Engineer: The target is aspartate 1-decarboxylase from an Acidobacteriota bacterium: MRTLLHAVIENATVTHVGGSLALRVDAFVLRAAEILPFERVEVVNLTTGEHVQAWVEPAAEGSGEIRIHGGARMGDAIAILAFVHLHEGQTLEHRARFVKLDAENRVTSAT

The starting design is a 92-residue minibinder: GGLSLSEEELERAYELAERIHDAMEEIREDPDDPEIEEKAEELLEASEELAEFESREEAIALKRFYVEFFEGNPRLAGFAARQREEIEELEQ

Structure prediction before any mutation:
Amino acid sequence: MRTLLHAVIENATVTHVGGSLALRVDAFVLRAAEILPFERVEVVNLTTGEHVQAWVEPAAEGSGEIRIHGGARMGDAIAILAFVHLHEGQTLEHRARFVKLDAENRVTSAT
Amino acid sequence: GGLSLSEEELERAYELAERIHDAMEEIREDPDDPEIEEKAEELLEASEELAEFESREEAIALKRFYVEFFEGNPRLAGFAARQREEIEELEQ
Repeated sequence: MRTLLHAVIENATVTHVGGSLALRVDAFVLRAAEILPFERVEVVNLTTGEHVQAWVEPAAEGSGEIRIHGGARMGDAIAILAFVHLHEGQTLEHRARFVKLDAENRVTSAT
Repeated sequence: GGLSLSEEELERAYELAERIHDAMEEIREDPDDPEIEEKAEELLEASEELAEFESREEAIALKRFYVEFFEGNPRLAGFAARQREEIEELEQ
């Protein structure tokens, strides 16, 4: 059993803090990253170096919303990392998905 | 969102969220599962209970995600249509 990165949302901009227990992410961004609702993710605050864990929920499509319960301030840059647990035989075929956002949290690349 | 929940309510909400996620992952991993409609029903039953812990806005956003998710599988088109109807009720 290995734990592998399956998706990364790079350099997202926090738009809201609080008002939800979940990490809320624009649904277009979640679909581009192939992240499902209620996945447990790691949030790395690129501005402060802090790490928090969160569950993900979709925010309105096209809203650009990135809402975090805590561990960041509005305007902070964050990365959102999702992981999968695979059997040893599955790891050779696995490829992680990387999503890049612009300053308004619009998807600019999904590979 | 923004609700003050007891420790017991938080634990229940997390249990429901985990069940929803697991069902969605199972549906995605085996789209030809002979029990796929039953799994979609279990997903939505858990989601209805979870709605007690969510705002109207949160519920709508989640249901819109479910619509797109279910539309990805022809056998689940009826579930997508049901979610669209529920969104319309919530928006009125």

How does it sit?

Analyst: Every structure and binding outcome here is predicted, not measured. The binder's first and third helices cover the target's L36, P37, F38 and P58. Binder I20, H21, L50 and L62 gather around F38, while Y14 rests on target W55.

Engineer: Binder F65 lies against target L30, R31, P37 and P58. Would dropping F65I mean missing a better binder?

Analyst: No, predicted binding declines. Isoleucine touches target P37, F38, E57 and P58 in a shifted pose, and binder R28 loses its hydrogen bond to the target's E34 backbone. The smaller side chain may leave the L30/R31 patch underfilled.

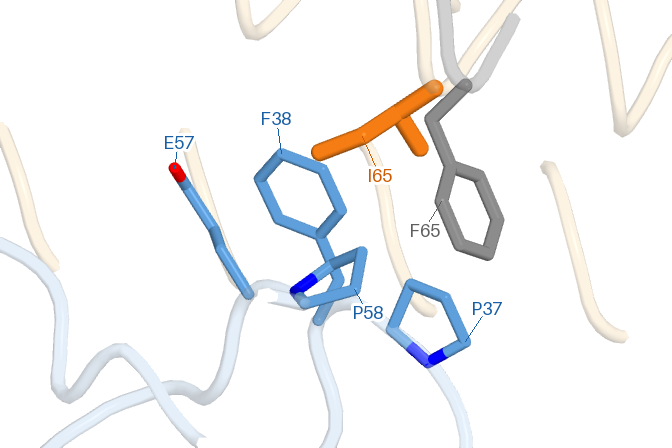
F65I near target P37, F38, E57 and P58, with the old side chain gray, the new one orange and target residues blue. In every panel, a dashed line is a polar contact in that particular model; the text goes by what most predictions agree on, which may be fewer bonds.

Engineer: Binder E25 rests on target L36. Is complex formation favoured or disfavoured by E25R?

Analyst: Favoured, in the prediction, so E25R enters the working design. Arginine only grazes L36, so contacts don't explain the gain.

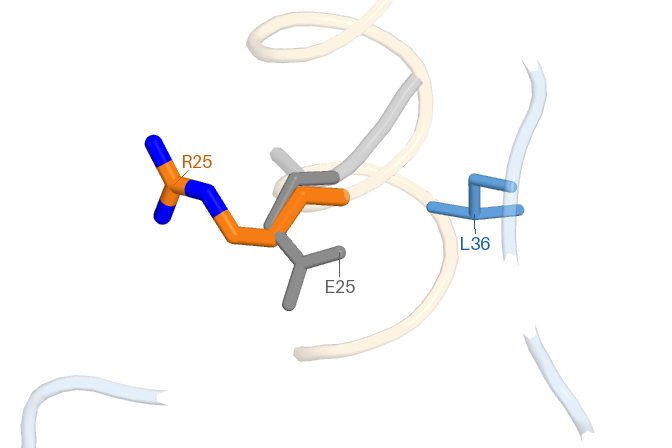
E25R beside target L36.

Engineer: Binder L3 touches target L21, Y14 lies on W55, and E18 brushes it. Does L3E/Y14F/E18D hold on as well?

Analyst: No, its predicted hold is far weaker. The pose shifts and E3 has no lasting contact, although F14 meets target R40, Q53, A54 and W55, and D18 forms a salt bridge with R40. No single substitution can be blamed.

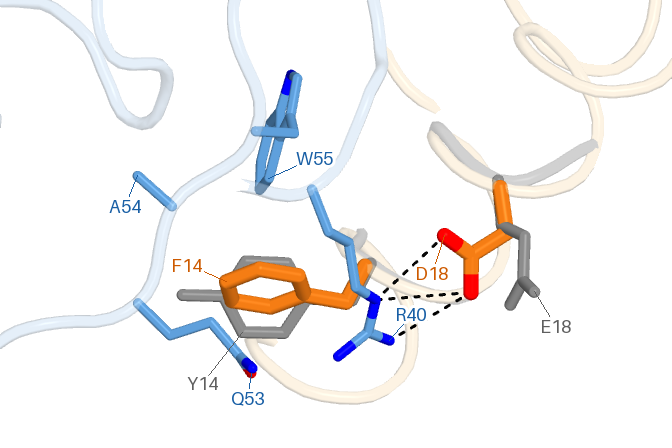
Y14F and E18D near target R40, Q53, A54 and W55.

Engineer: Binder L10 skims target L21. With Y14 and E18 again starting by W55, is binding tighter or looser after L10K/Y14F/E18D?

Analyst: Much looser, as modelled. K10 reaches L21 and the D18 salt bridge recurs, but binder A17 and L50 leave target F38. The shared Y14F/E18D pair becomes a suspect.

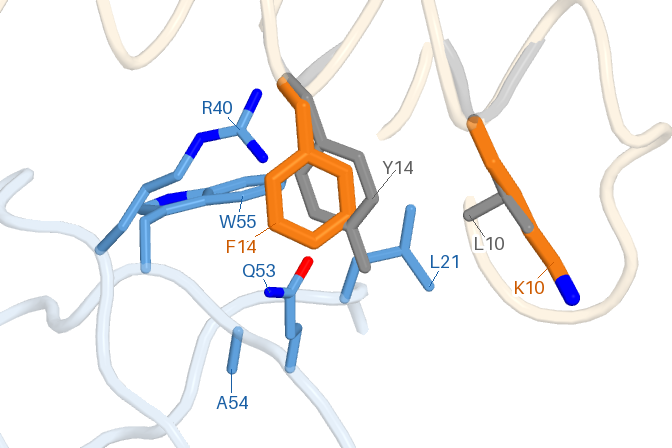
Y14F and L10K with target L21, R40, Q53, A54 and W55.

Engineer: Y14F alone removes the hydroxyl from the ring on target W55. How does it rank against the working design?

Analyst: The working design is predicted to bind far more strongly. F14 again spreads across target R40, Q53, A54 and W55, while binder R28 loses its hydrogen bond and L62 leaves target P37. In this setting, the new packing may come at the expense of contacts farther along.

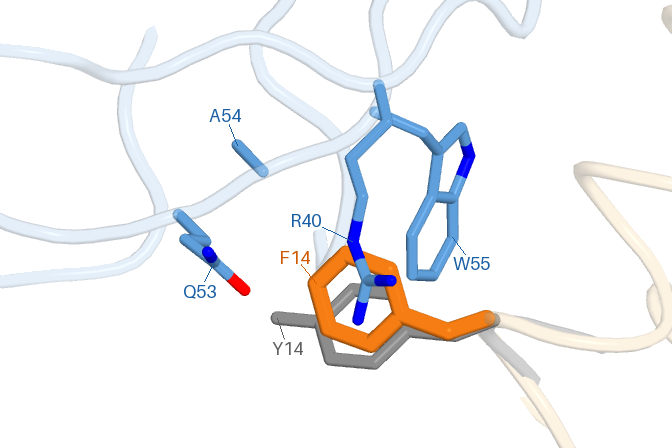
Y14F against target R40, Q53, A54 and W55.

Engineer: Binder I20 touches target F38, R28 bonds to E34 and covers L36, and E58 sits near the like-charged target E57. Can I order I20W/R28T/E58W without losing binding?

Analyst: No, expect a large drop. No reliable pose emerges, so crowding by the two tryptophans is only a guess.

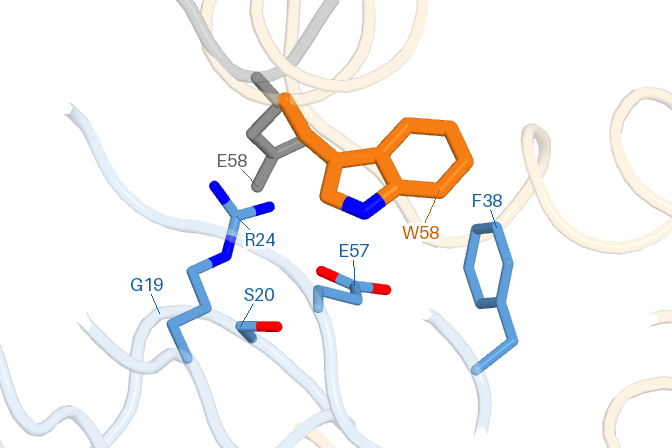
E58W with target G19, S20, R24, F38 and E57.

Engineer: Binder E18 brushes target W55, R28 holds E34 and L36, and L62 covers P37, F38 and P58. Would I miss a better binder by skipping E18A/R28F/L62Q?

Analyst: No, predicted binding falls sharply. Q62 touches F38 and hydrogen-bonds to target E57, but the pose moves and neither A18 nor F28 makes steady contact. Weaker coverage around target L36 and P37 may contribute.

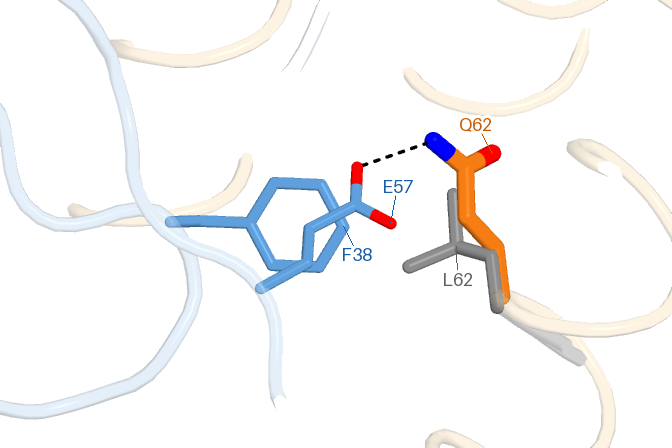
L62Q beside target F38 and E57.

Engineer: Binder G2 hardly reaches target L21. Does G2A favour complex formation or disfavour it?

Analyst: Neither, by prediction. Alanine makes no stable contact, so this loop position probably matters little. We keep glycine.

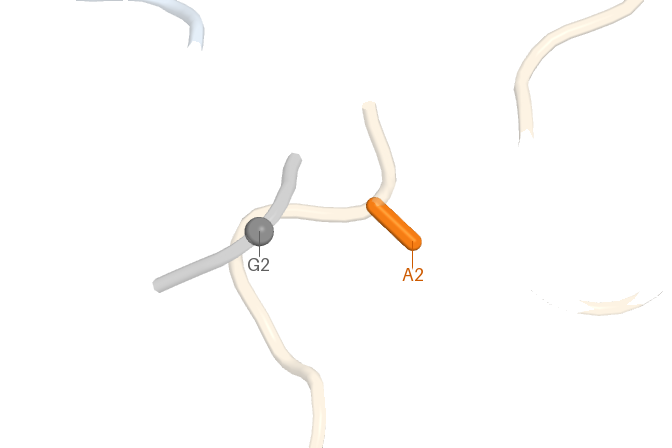
G2A, with no target residue near enough to draw.

Engineer: Back to binder L62, on target P37, F38 and P58. Does L62E hold on as well?

Analyst: Yes, about as well in the model, though it isn't adopted. Glutamate loses P37 and lies near the negative target E57, but keeps F38 and P58. Its methylene groups may supply enough packing.

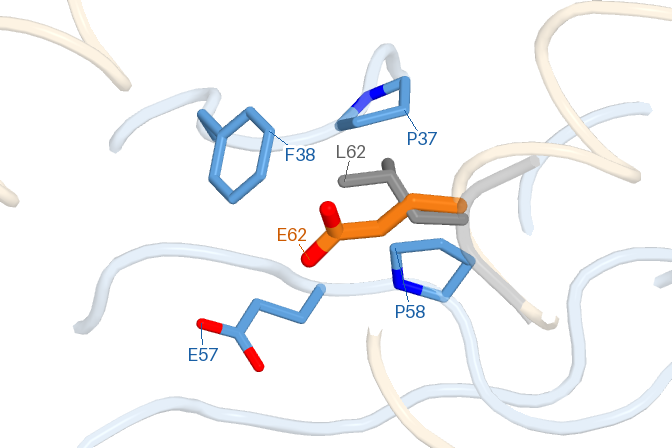
L62E with target P37, F38, E57 and P58.

Engineer: Binder L3 touches target L21, F65 spans L30, R31, P37 and P58, and E68 meets R31. Tighter or looser after L3M/F65W/E68K?

Analyst: Far looser, computationally. W65 adds target A27, and K68 pairs with target E61 but approaches the positive R31. M3 disengages and binder F69 leaves target L36. Bulk or repulsion could be responsible.

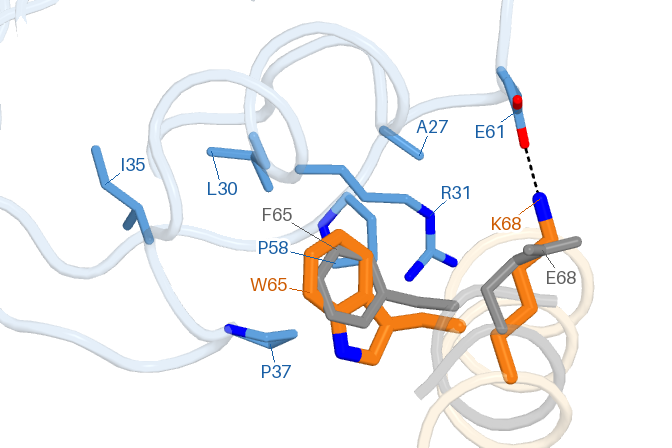
F65W and E68K near target A27, L30, R31, P37, P58 and E61.

Engineer: Binder Y14 lies on target W55, A61 on A59, and F65 on L30, R31, P37 and P58. Which binds more strongly, Y14F/A61H/F65I or the working design?

Analyst: The variant is predicted stronger and becomes the working design. In a shifted pose, F14 covers target R40, Q53, A54 and W55, and I65 meets F38, E57 and P58. H61 rests on target R24 and hydrogen-bonds to the P58 backbone. Y14F and F65I each hurt alone, so histidine may secure an arrangement that suits them, but A61H is never tested separately.

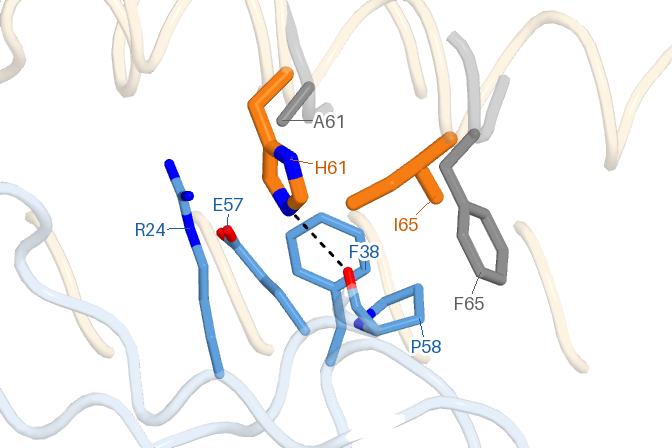
F65I and A61H with target R24, F38, E57 and P58.

Engineer: Binder E54 now leans on target L21 and hydrogen-bonds to its backbone. Is E54F safe to order?

Analyst: No, expected binding drops steeply. The ring touches L21 and W55 but cannot make that bond, and binder E58 loses its salt bridge to target R24. Its bulk may disturb this loop.

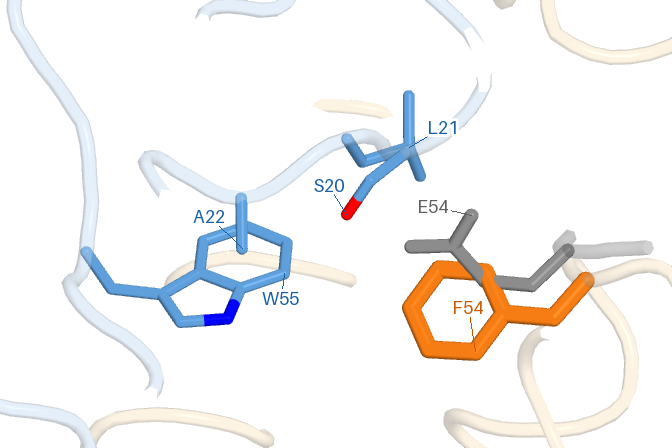
E54F near target S20, L21, A22 and W55.

Engineer: Binder A17 touches target W55, M24 touches F38, and E54 holds L21. Would discarding A17M/M24F/E54R cost me a better binder?

Analyst: No, modelled binding is much weaker. M17 adds target L21 and A22, and R54 pairs with target E57, but F24 scarcely reaches P37 and F38. Binder F14 loses Q53 and A54, perhaps because the larger side chains prop the surfaces apart.

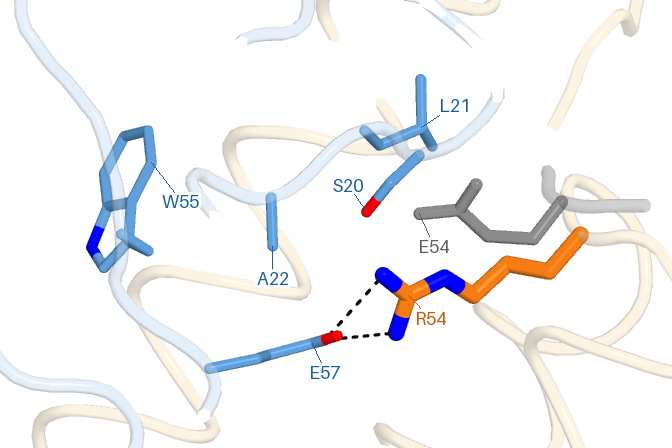
E54R near target S20, L21, A22, W55 and E57.

Engineer: Binder I20 meets target F38, L50 meets W55, and H61 engages R24 and P58. Does I20V/L50F/H61E favour the complex?

Analyst: It is predicted to disfavour it strongly. V20 keeps F38, F50 spans F38 and W55, and E61 forms a salt bridge with R24. The backbone hydrogen bonds from binder positions 54 and 61 disappear, which may contribute.

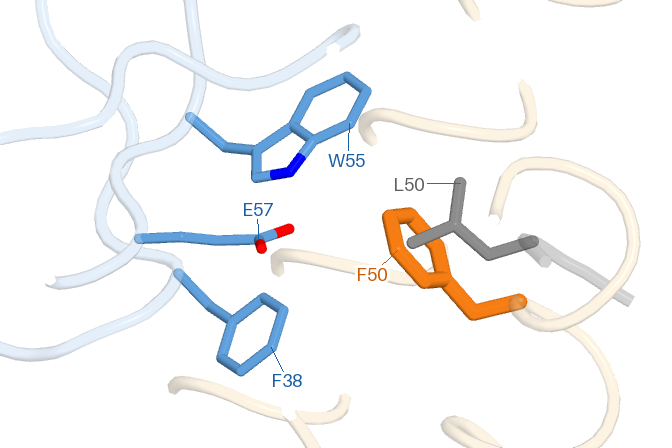
L50F with target F38, W55 and E57.

Engineer: Binder L5 and E54 contact target L21, and S55 grazes G19. Does L5F/E54G/S55T hold on as well?

Analyst: Yes, about equally in the prediction, so the working design stays. F5 touches L21 and H69, while G54 and T55 lack steady contacts. The binder's own E57 takes over the salt bridge to target R24, and its E58 bonds to the L21 backbone, plausibly compensating.

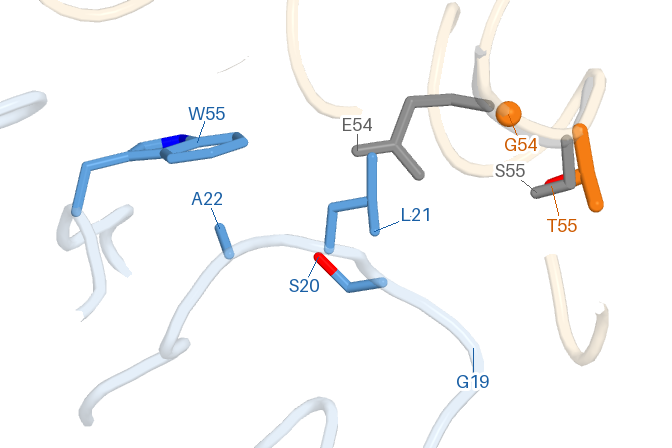
E54G and S55T near target G19, S20, L21, A22 and W55.

Engineer: E54L also replaces the binder glutamate bonded to target L21. Tighter or looser?

Analyst: Neither, as computed, and it isn't retained. Leucine still touches L21, and binder E57 and E58 rearrange in the same way. The E54 hydrogen bond therefore seems replaceable.

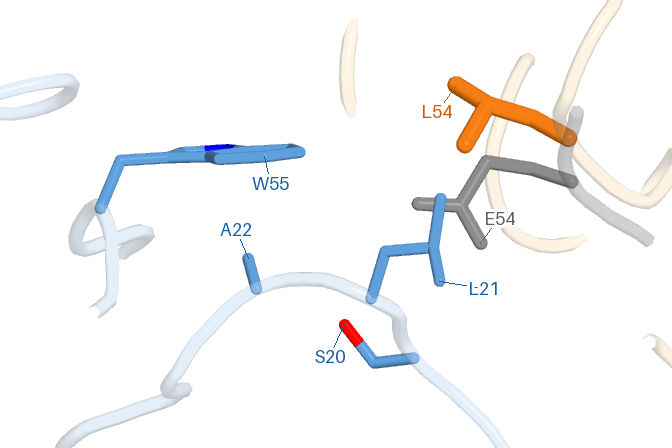
E54L near target S20, L21, A22 and W55.

Engineer: Which design is best overall?

Analyst: Y14F/E25R/A61H/F65I, which has a confidently modelled interface and is predicted to bind far better than the start: GGLSLSEEELERAFELAERIHDAMREIREDPDDPEIEEKAEELLEASEELAEFESREEAIHLKRIYVEFFEGNPRLAGFAARQREEIEELEQ

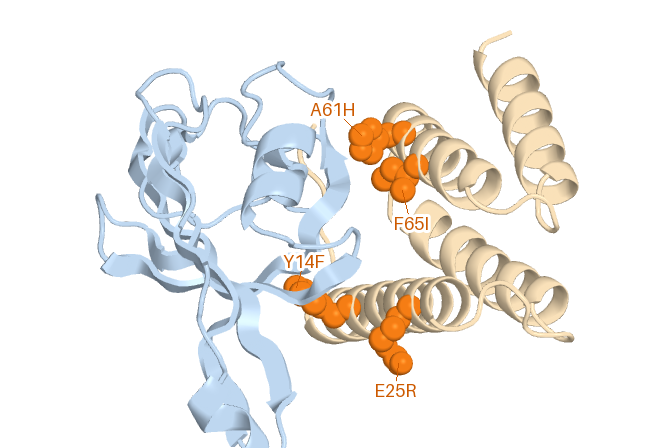
The final complex, target pale blue and binder pale orange, with side chains that differ from the start as orange spheres.

Engineer: What does this target want from a binder?

Analyst: The predictions favour nonpolar packing on two aromatic residues. Target F38 takes binder I20, H21, M24, L62, I65 and Y66, though 62 tolerated glutamate in the earlier pose. Target W55 takes small A13 and A17 alongside F14 and L50. Binder L3 and L5 cover target L21.

Around target R24, they favour histidine at binder 61, also bonding to the P58 backbone, and a nearby glutamate at 57 or 58. Arginine beats glutamate at 25, for unclear reasons.

They argue against using Y14F or F65I alone, since both help only as part of the set with A61H. Avoid phenylalanine at 54, where leucine is tolerated, and don't count on an added salt bridge or extra contacts, since several variants gain those while losing predicted binding.